# Side-chain preferences of a minibinder against a Streptomyces I36 protein

The target is a Streptomyces protein of peptidase inhibitor family I36. Its site consists of β-strands and adjoining loops, where aromatic and aliphatic side chains lie among small polar ones.

Target sequence: MAVTATPANAAYNCGSNQVCLYKNSDFTGSVFILPQITNSYGVKIFCAPDLAQNKYTDGTSVNNSVSSVVNNSNSVIFLADYRGPGGKHTGISGGSRLWNLDSVQTFDSSGKQTYESFNDRASYAC

Starting minibinder, 93 residues: NSGFDAEELAKKVDSMSKKEAEEVLKEALERLKDKNLSNREKANYADLASRSLKKLGRTEELQKVSKKYYAEASGSKDRSYKIDVATMISYDD

The predicted pose of the binder on its target:
């Protein structure tokens, strides 16, 4: 659809069976769509195991910059601090969307639960 | 076996002997035949079986178990079961 002005806040409309990581809150800004890979368990999952290797559509790095998420898949997606994964992590249920990551259920490596911000923090998304 | 705590055993698989891992794998797979298991029980036994298979290097069997429970969880409306299975296949201890 051509218009006289590109909507400055228009963002990619996350499609069916896609997982979309957005640079800004409220599902805005540039987007990175998680690819599907086959993991070591032989399962095809949505996964970018090192977000430093990935760029949004605007060419900027996805690493440490994700602010909102749409999970239109049937899978749980984990965001984590480090590749491997490492550090703390949070899970995003299939069919859900988080307009910001300012207070999400967060788990450390020992399983201790807190509520923390994961905004602009993730280096891993599988 | 009234003392078979799959959740605790799963945490210990890496420290088991090969023989111990084979024994807990056999028991976990036998328990998975029970049609009356809750989803929580299924996830716990599948996790123990998967960790045991990984320790034993039985990769093809590991992939079969993982694919089976991932497919089942993907079709389930049970959110906790979906999370349990996703954790099993996404996190590597």
């Amino acid at each position: 659809m051509a218009v006289t002005a590109t909507p400055a806040n228009a963002a990619y409309n996350c499609g069916s069976n896609q997982v979309c990581l957005y640079k800004n809150s409220d599902f805005t800004g540039s987007v990175f769509i998680l690819p599907q890979i086959t993991n070591s368990y032989g399962v095809k999952i949505f996964c970018a195991p090192d977000l430093a290797q990935n760029k949004y559509t605007d060419g900027t790095s996805v690493n440490n910059s994700v602010s909102s998420v749409v999970n239109n898949s049937n899978s749980v997606i984990f965001l984590a601090d480090y590749r491997g994964p490492g550090g703390k992590h949070t899970g995003i249920s299939g069919g859900s969307r988080l307009w910001n990551l300012d207070s999400v259920q967060t788990f450390d490596s020992s399983g201790k639960q807190t509520y923390e911000s994961f905004n602009d923090r993730a280096s891993y998304a599988c | 076996n009234s003392g078979f705590d799959a959740e605790e055993l799963a945490k210990k698989v890496d420290s088991m002997s090969k023989k111990e891992a084979e024994e807990v794998l056999k028991e976990a797979l036998e328990r998975l035949k029970d049609k009356n298991l809750s989803n929580r029980e299924k996830a716990n036994y599948a996790d123990l079986a998967s960790r045991s298979l990984k320790k034993l290097g039985r990769t093809e069997e590991l992939q079969k178990v993982s694919k089976k429970y991932y497919a089942e969880a993907s079709g389930s409306k049970d959110r906790s079961y979906k999370i349990d299975v996703a954790t099993m296949i996404s996190y590597d201890d």

At the start, binder helix 4 lies against target Y41, G42 and V43, while helix 5 and the following loop reach target V76, F78 and H89. Each variant is compared with the parent sequence, the best design up to that point. All structures and binding outcomes described here are computed, and none has been measured.

## 1. S66E+T87N

Binder S66, in helix 4, rests against target Y41, and T87, in helix 5, grazes target F78. Replacing both gives a predicted loss. The variant cannot be placed reliably on the target. A longer, charged glutamate may fit poorly beside the tyrosine ring, but its effect cannot be separated from the asparagine's.

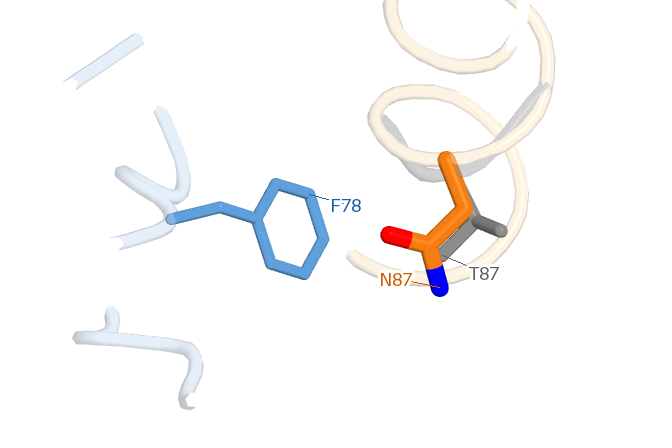
T87N near target F78, overlaid on the parent's pose, with the old side chain gray, the new one orange and target residues blue. In every panel, a dashed line is a polar contact in that particular model; the text counts only contacts that most of the models share.

## 2. K54A+M88L

Binder K54 in helix 3 and M88 in helix 5 both lie at the edge of target Y41. The double change underperforms in silico, leaving the binding geometry uncertain. Either long side chain may help enclose the tyrosine or support the binder's fold, although such faint contacts explain little.

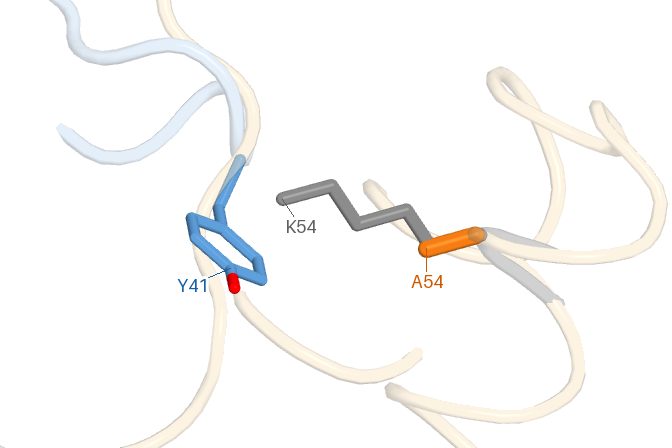
K54A near target Y41, overlaid on the parent's pose.

## 3. R79L+S80L

In binder helix 5, R79 hydrogen-bonds to target S93, while S80 has no stable partner. Two leucines here bring a large predicted gain and are carried forward.

L79 now lies against target G91 and F107, and L80 against target F107 and G111. Elsewhere, binder R40 bonds to the backbone of target S110, and binder K82 and I83 meet target V76 and H89, respectively, while some earlier packing is lost. Covering the phenylalanine with nonpolar side chains probably outweighs the lost hydrogen bond, though the credit belongs to the pair.

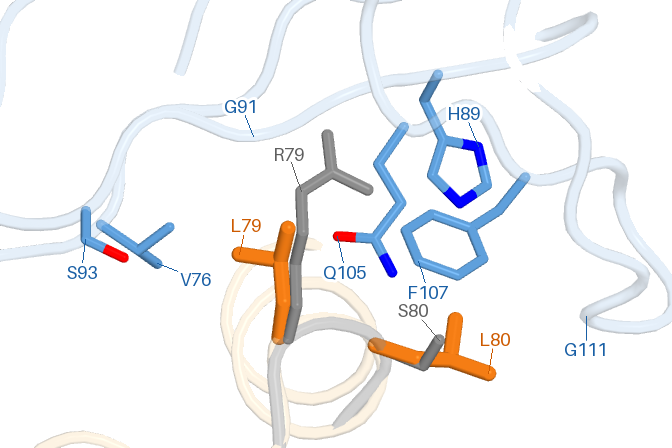
R79L+S80L with target V76, H89, G91, S93, Q105, F107 and G111, the earlier binder overlaid on the variant's pose.

## 4. I89F

Binder I89, in helix 5, contacts target Y41 and V43 and bonds through its backbone to target N39. Phenylalanine is computed to be neutral and is not kept. It preserves the bond and the tyrosine contact but loses the valine, suggesting that this position tolerates more than one hydrophobic shape.

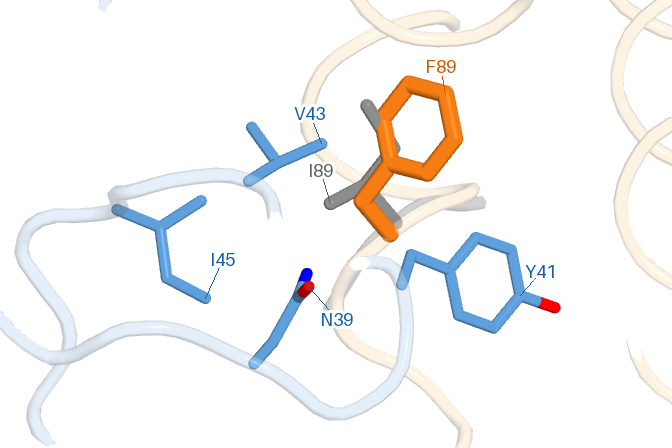
I89F among target N39, Y41, V43 and I45.

## 5. S50P

Binder S50, in helix 3, only brushes target Y41. Proline produces a large predicted loss. It sits more closely against the tyrosine, but the hydrogen bonds from binder R40 to target S110 and from binder Y70 to target S75 disappear. Lacking an amide hydrogen, proline may distort the helix and shift the interface.

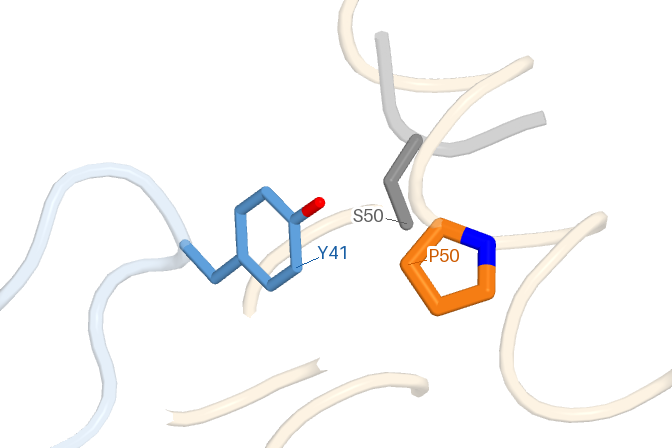
S50P beside target Y41.

## 6. K67G

In the parent sequence, K67 of helix 4 makes only glancing contact with target G42 and V43. Glycine is computed to be strongly unfavorable, and no dependable bound arrangement emerges. Since little direct contact is at stake, the likelier cause is that glycine's flexibility destabilizes an interface helix.

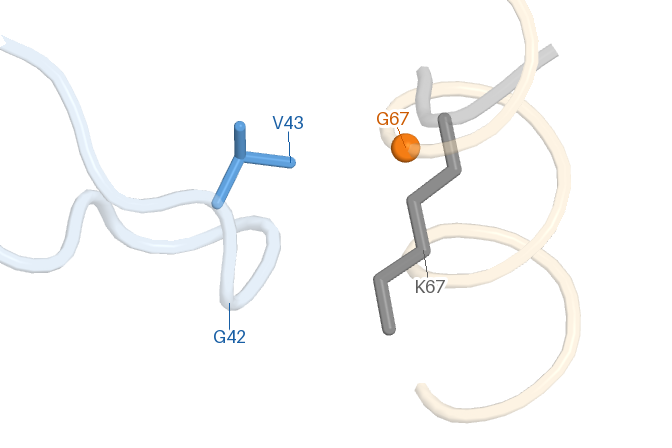
K67G near target G42 and V43.

## 7. Y70V+I89N

Binder Y70, in helix 4, leans on target V43 and hydrogen-bonds to target S75, while binder I89 covers target Y41 and V43. The variant underperforms by a wide margin in silico and has no well-defined position on the target. Valine lacks tyrosine's reach and hydroxyl, and asparagine brings a polar amide to a nonpolar patch. Either or both could be responsible.

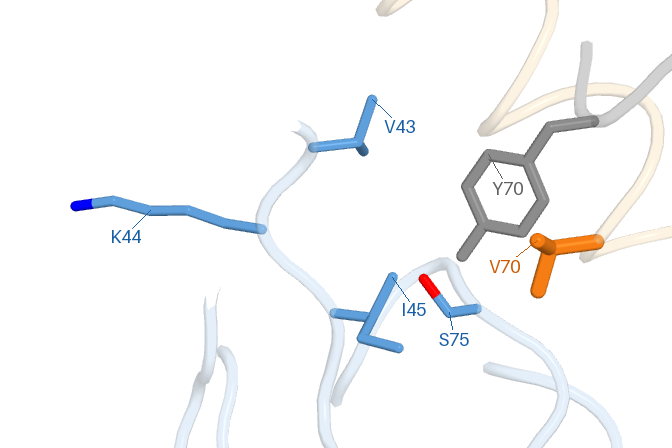
Y70V with target V43, K44, I45 and S75.

## 8. A86F

The methyl group of binder A86, in helix 5, sits against target F78. With phenylalanine, the predicted loss is large. The complex is no longer modelled with confidence, plausibly because the helix lies too close to the target strand to admit a ring.

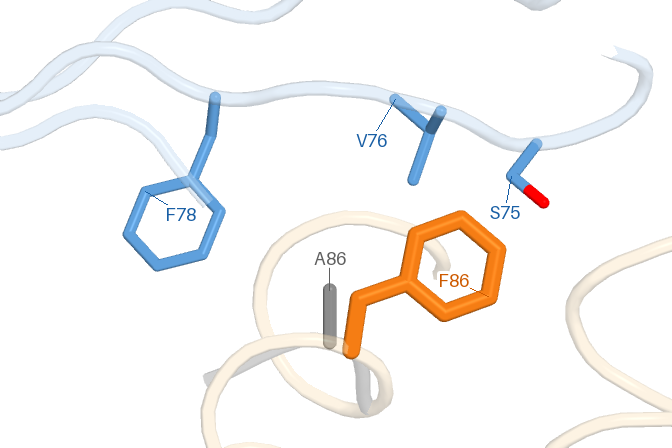
A86F near target S75, V76 and F78, overlaid on the parent's pose.

## 9. L79T+A86W

Binder L79 contacts target G91 and F107, and A86, further along helix 5, faces target F78. This pair of changes is computed to be highly unfavorable, with no reliable placement of the binder. Crowding by tryptophan would agree with the A86F result, although threonine may also cover target F107 less well than leucine.

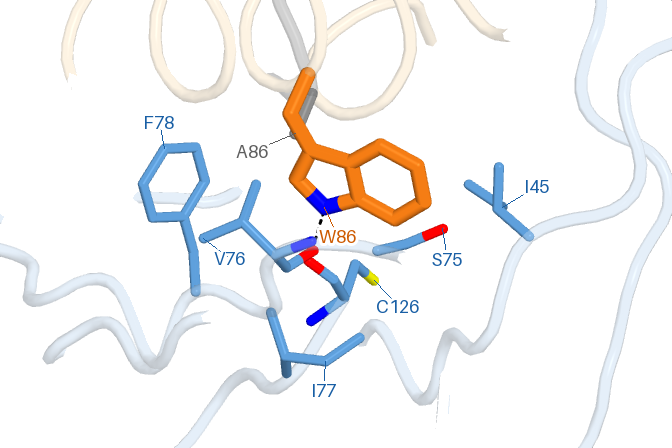
A86W among target I45, S75, V76, I77, F78 and C126.

## 10. T87R

Binder T87, in helix 5, is just within reach of target F78 and P85. Arginine outperforms it in silico and enters the parent sequence. R87 lies against target F78 and H89, probably because its long chain and flat guanidinium group can cover rings that threonine scarcely reaches. The asparagine of variant 1 is also short, though it is not tested alone.

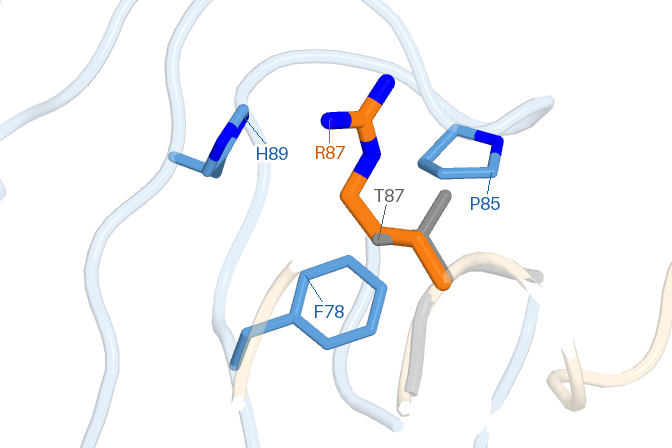
T87R with target F78, P85 and H89.

## 11. A86T

Binder A86, still against target F78, becomes threonine. The result is a predicted gain, and the change is retained.

T86 keeps the same partner, while binder K67 and I89 pick up contacts with target G42 and V43, respectively. The backbone of binder Y91 replaces that of M88 in bonding to target Y41. Threonine may fill a small space that aromatic rings overfill, letting the helix settle slightly differently.

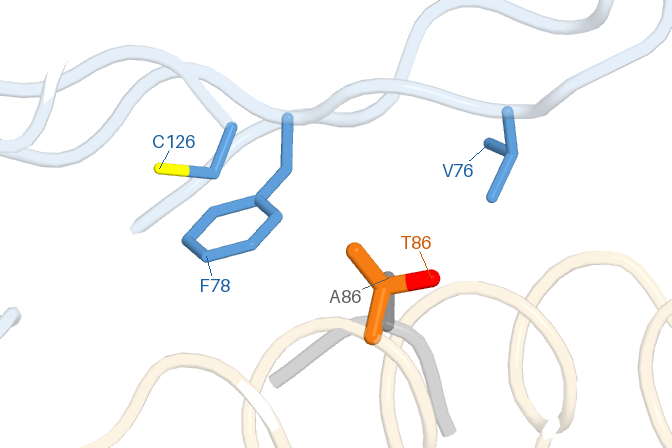
A86T near target V76, F78 and C126.

## 12. Y91F

Binder Y91, in the terminal loop, bonds through its backbone to target Y41. Removing its hydroxyl causes a large predicted loss. F91 merely skims target S40 and G84, and binder Q63, K67 and I89 lose contacts along target Y41 to V43. The hydroxyl may help position the loop, but the backbone bond does not directly explain its importance.

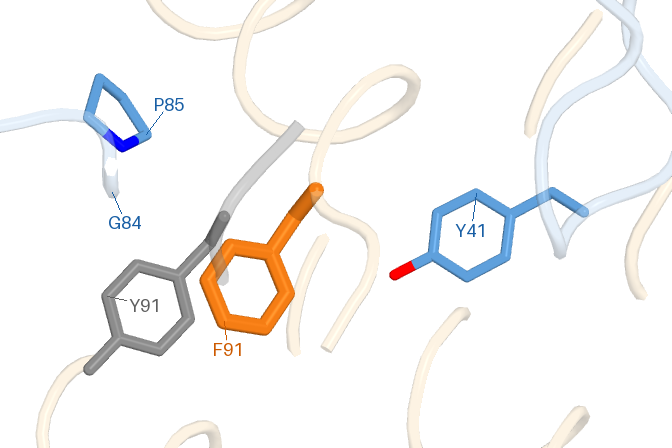
Y91F with target Y41, G84 and P85.

## 13. D93L

The binder's last residue, D93, lies loosely near target N39, S40, Y41 and G84. Leucine leaves predicted binding about the same, so aspartate stays. L93 reaches target I37, N39 and C47, and binder Q63 and S66 gain hydrogen bonds to target Y41. However, binder Q63 and K67 release target G42, and binder I89 leaves target Y41, so gains and losses may cancel.

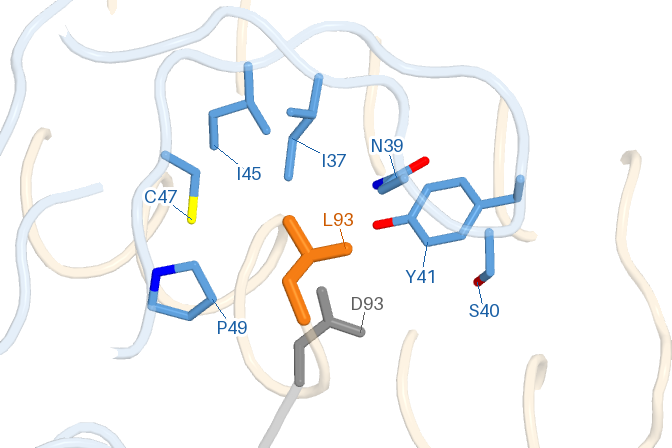
D93L among target I37, N39, S40, Y41, I45, C47 and P49.

## 14. S74Q

Binder S74, in helix 4, makes no lasting contact with the target. Glutamine is computed to be favorable and is carried forward. Q74 hydrogen-bonds to target S75, apparently spanning a gap too wide for serine. Further away, binder E7 bonds to target S110 and binder R40 to the backbone of target S109, which may add to the effect.

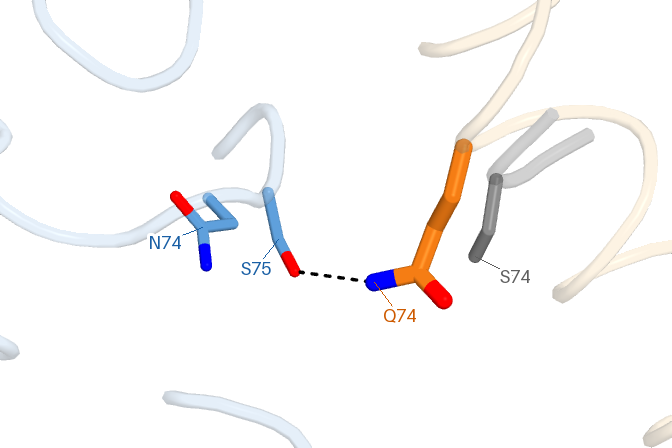
S74Q beside target N74 and S75.

## 15. Y91H

Histidine replaces binder Y91, the loop residue whose backbone bonds to target Y41. The variant underperforms in silico. That bond survives, but those from binder E7 to target S110 and from binder S90 to target Y124 do not. Together with Y91F, this suggests that the loop benefits from both tyrosine's size and its polar tip, with a smaller polar ring only a partial substitute.

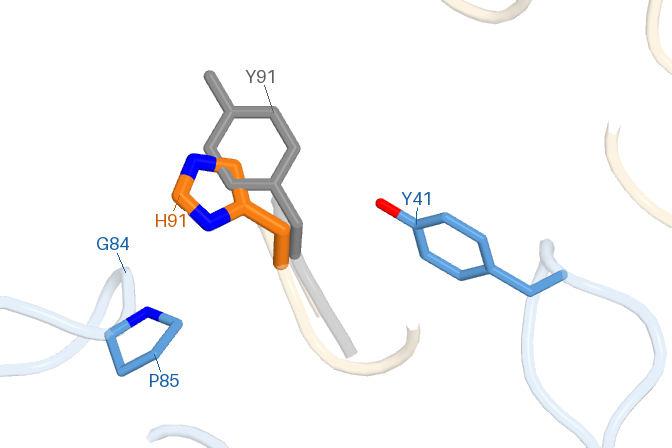
Y91H with target Y41, G84 and P85.

## 16. E7N

Binder E7, in helix 1, touches and hydrogen-bonds to target S110. Asparagine makes no appreciable computed difference and is not adopted. N7 only grazes target S109 and S110, and binder R40 loses its bond to target S109. These peripheral bonds probably add little, since water can satisfy the same groups.

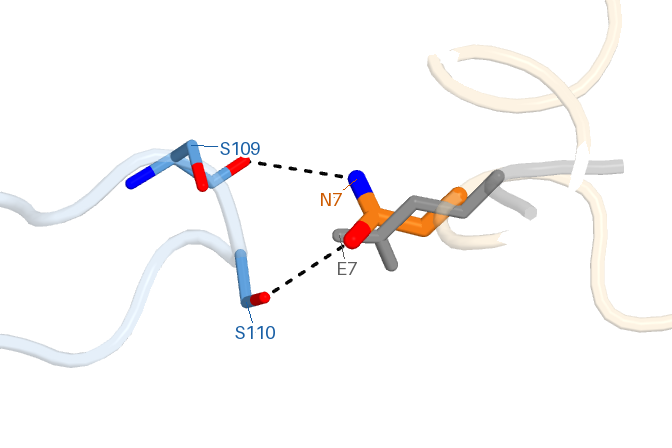
E7N near target S109 and S110.

## The resulting design and what the target favors

The best design is variant 14, which carries S74Q+R79L+S80L+A86T+T87R. It far outperforms the start in silico, and its interface is predicted with confidence.

Final sequence: NSGFDAEELAKKVDSMSKKEAEEVLKEALERLKDKNLSNREKANYADLASRSLKKLGRTEELQKVSKKYYAEAQGSKDLLYKIDVTRMISYDD

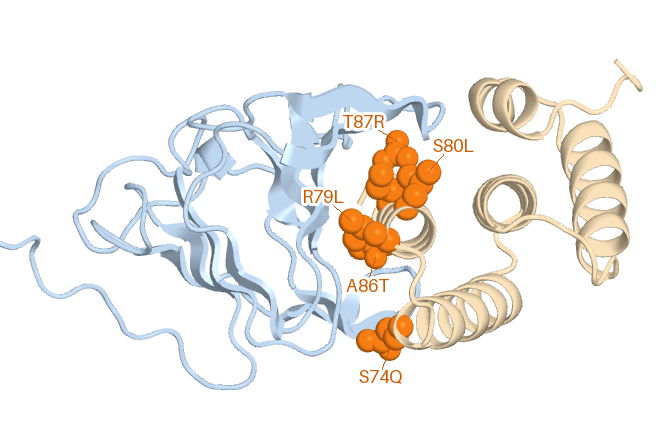
The whole final complex, with the target pale blue, the binder pale orange and side chains that differ from the start as orange spheres.

Binder helices 4 and 5 carry most of the modelled interface. In helix 4, L62, Q63, S66, K67 and Y70 cover target Y41 to V43, and the predictions favor a longer polar residue, glutamine, at 74 to join Y70 in bonding to target S75.

In helix 5, they favor the leucine pair at 79 and 80 near target F107, although only L80 retains that contact in the final model. Binder position 86 suits a compact side chain such as threonine against target F78, and 87 suits a long arginine across target F78 and H89. Position 89 accepts isoleucine or phenylalanine, whereas loop position 91 prefers tyrosine to either ring tried in its place.

The predictions disfavor aromatic bulk at binder position 86, and proline at 50 or glycine at 67, even though the residues these two replace hardly touch the target. Changing Y70 and I89 together to valine and asparagine is also best avoided, as are the paired changes S66E+T87N and K54A+M88L. Extra contacts at the binder's ends, at positions 7 and 93, bring little predicted benefit.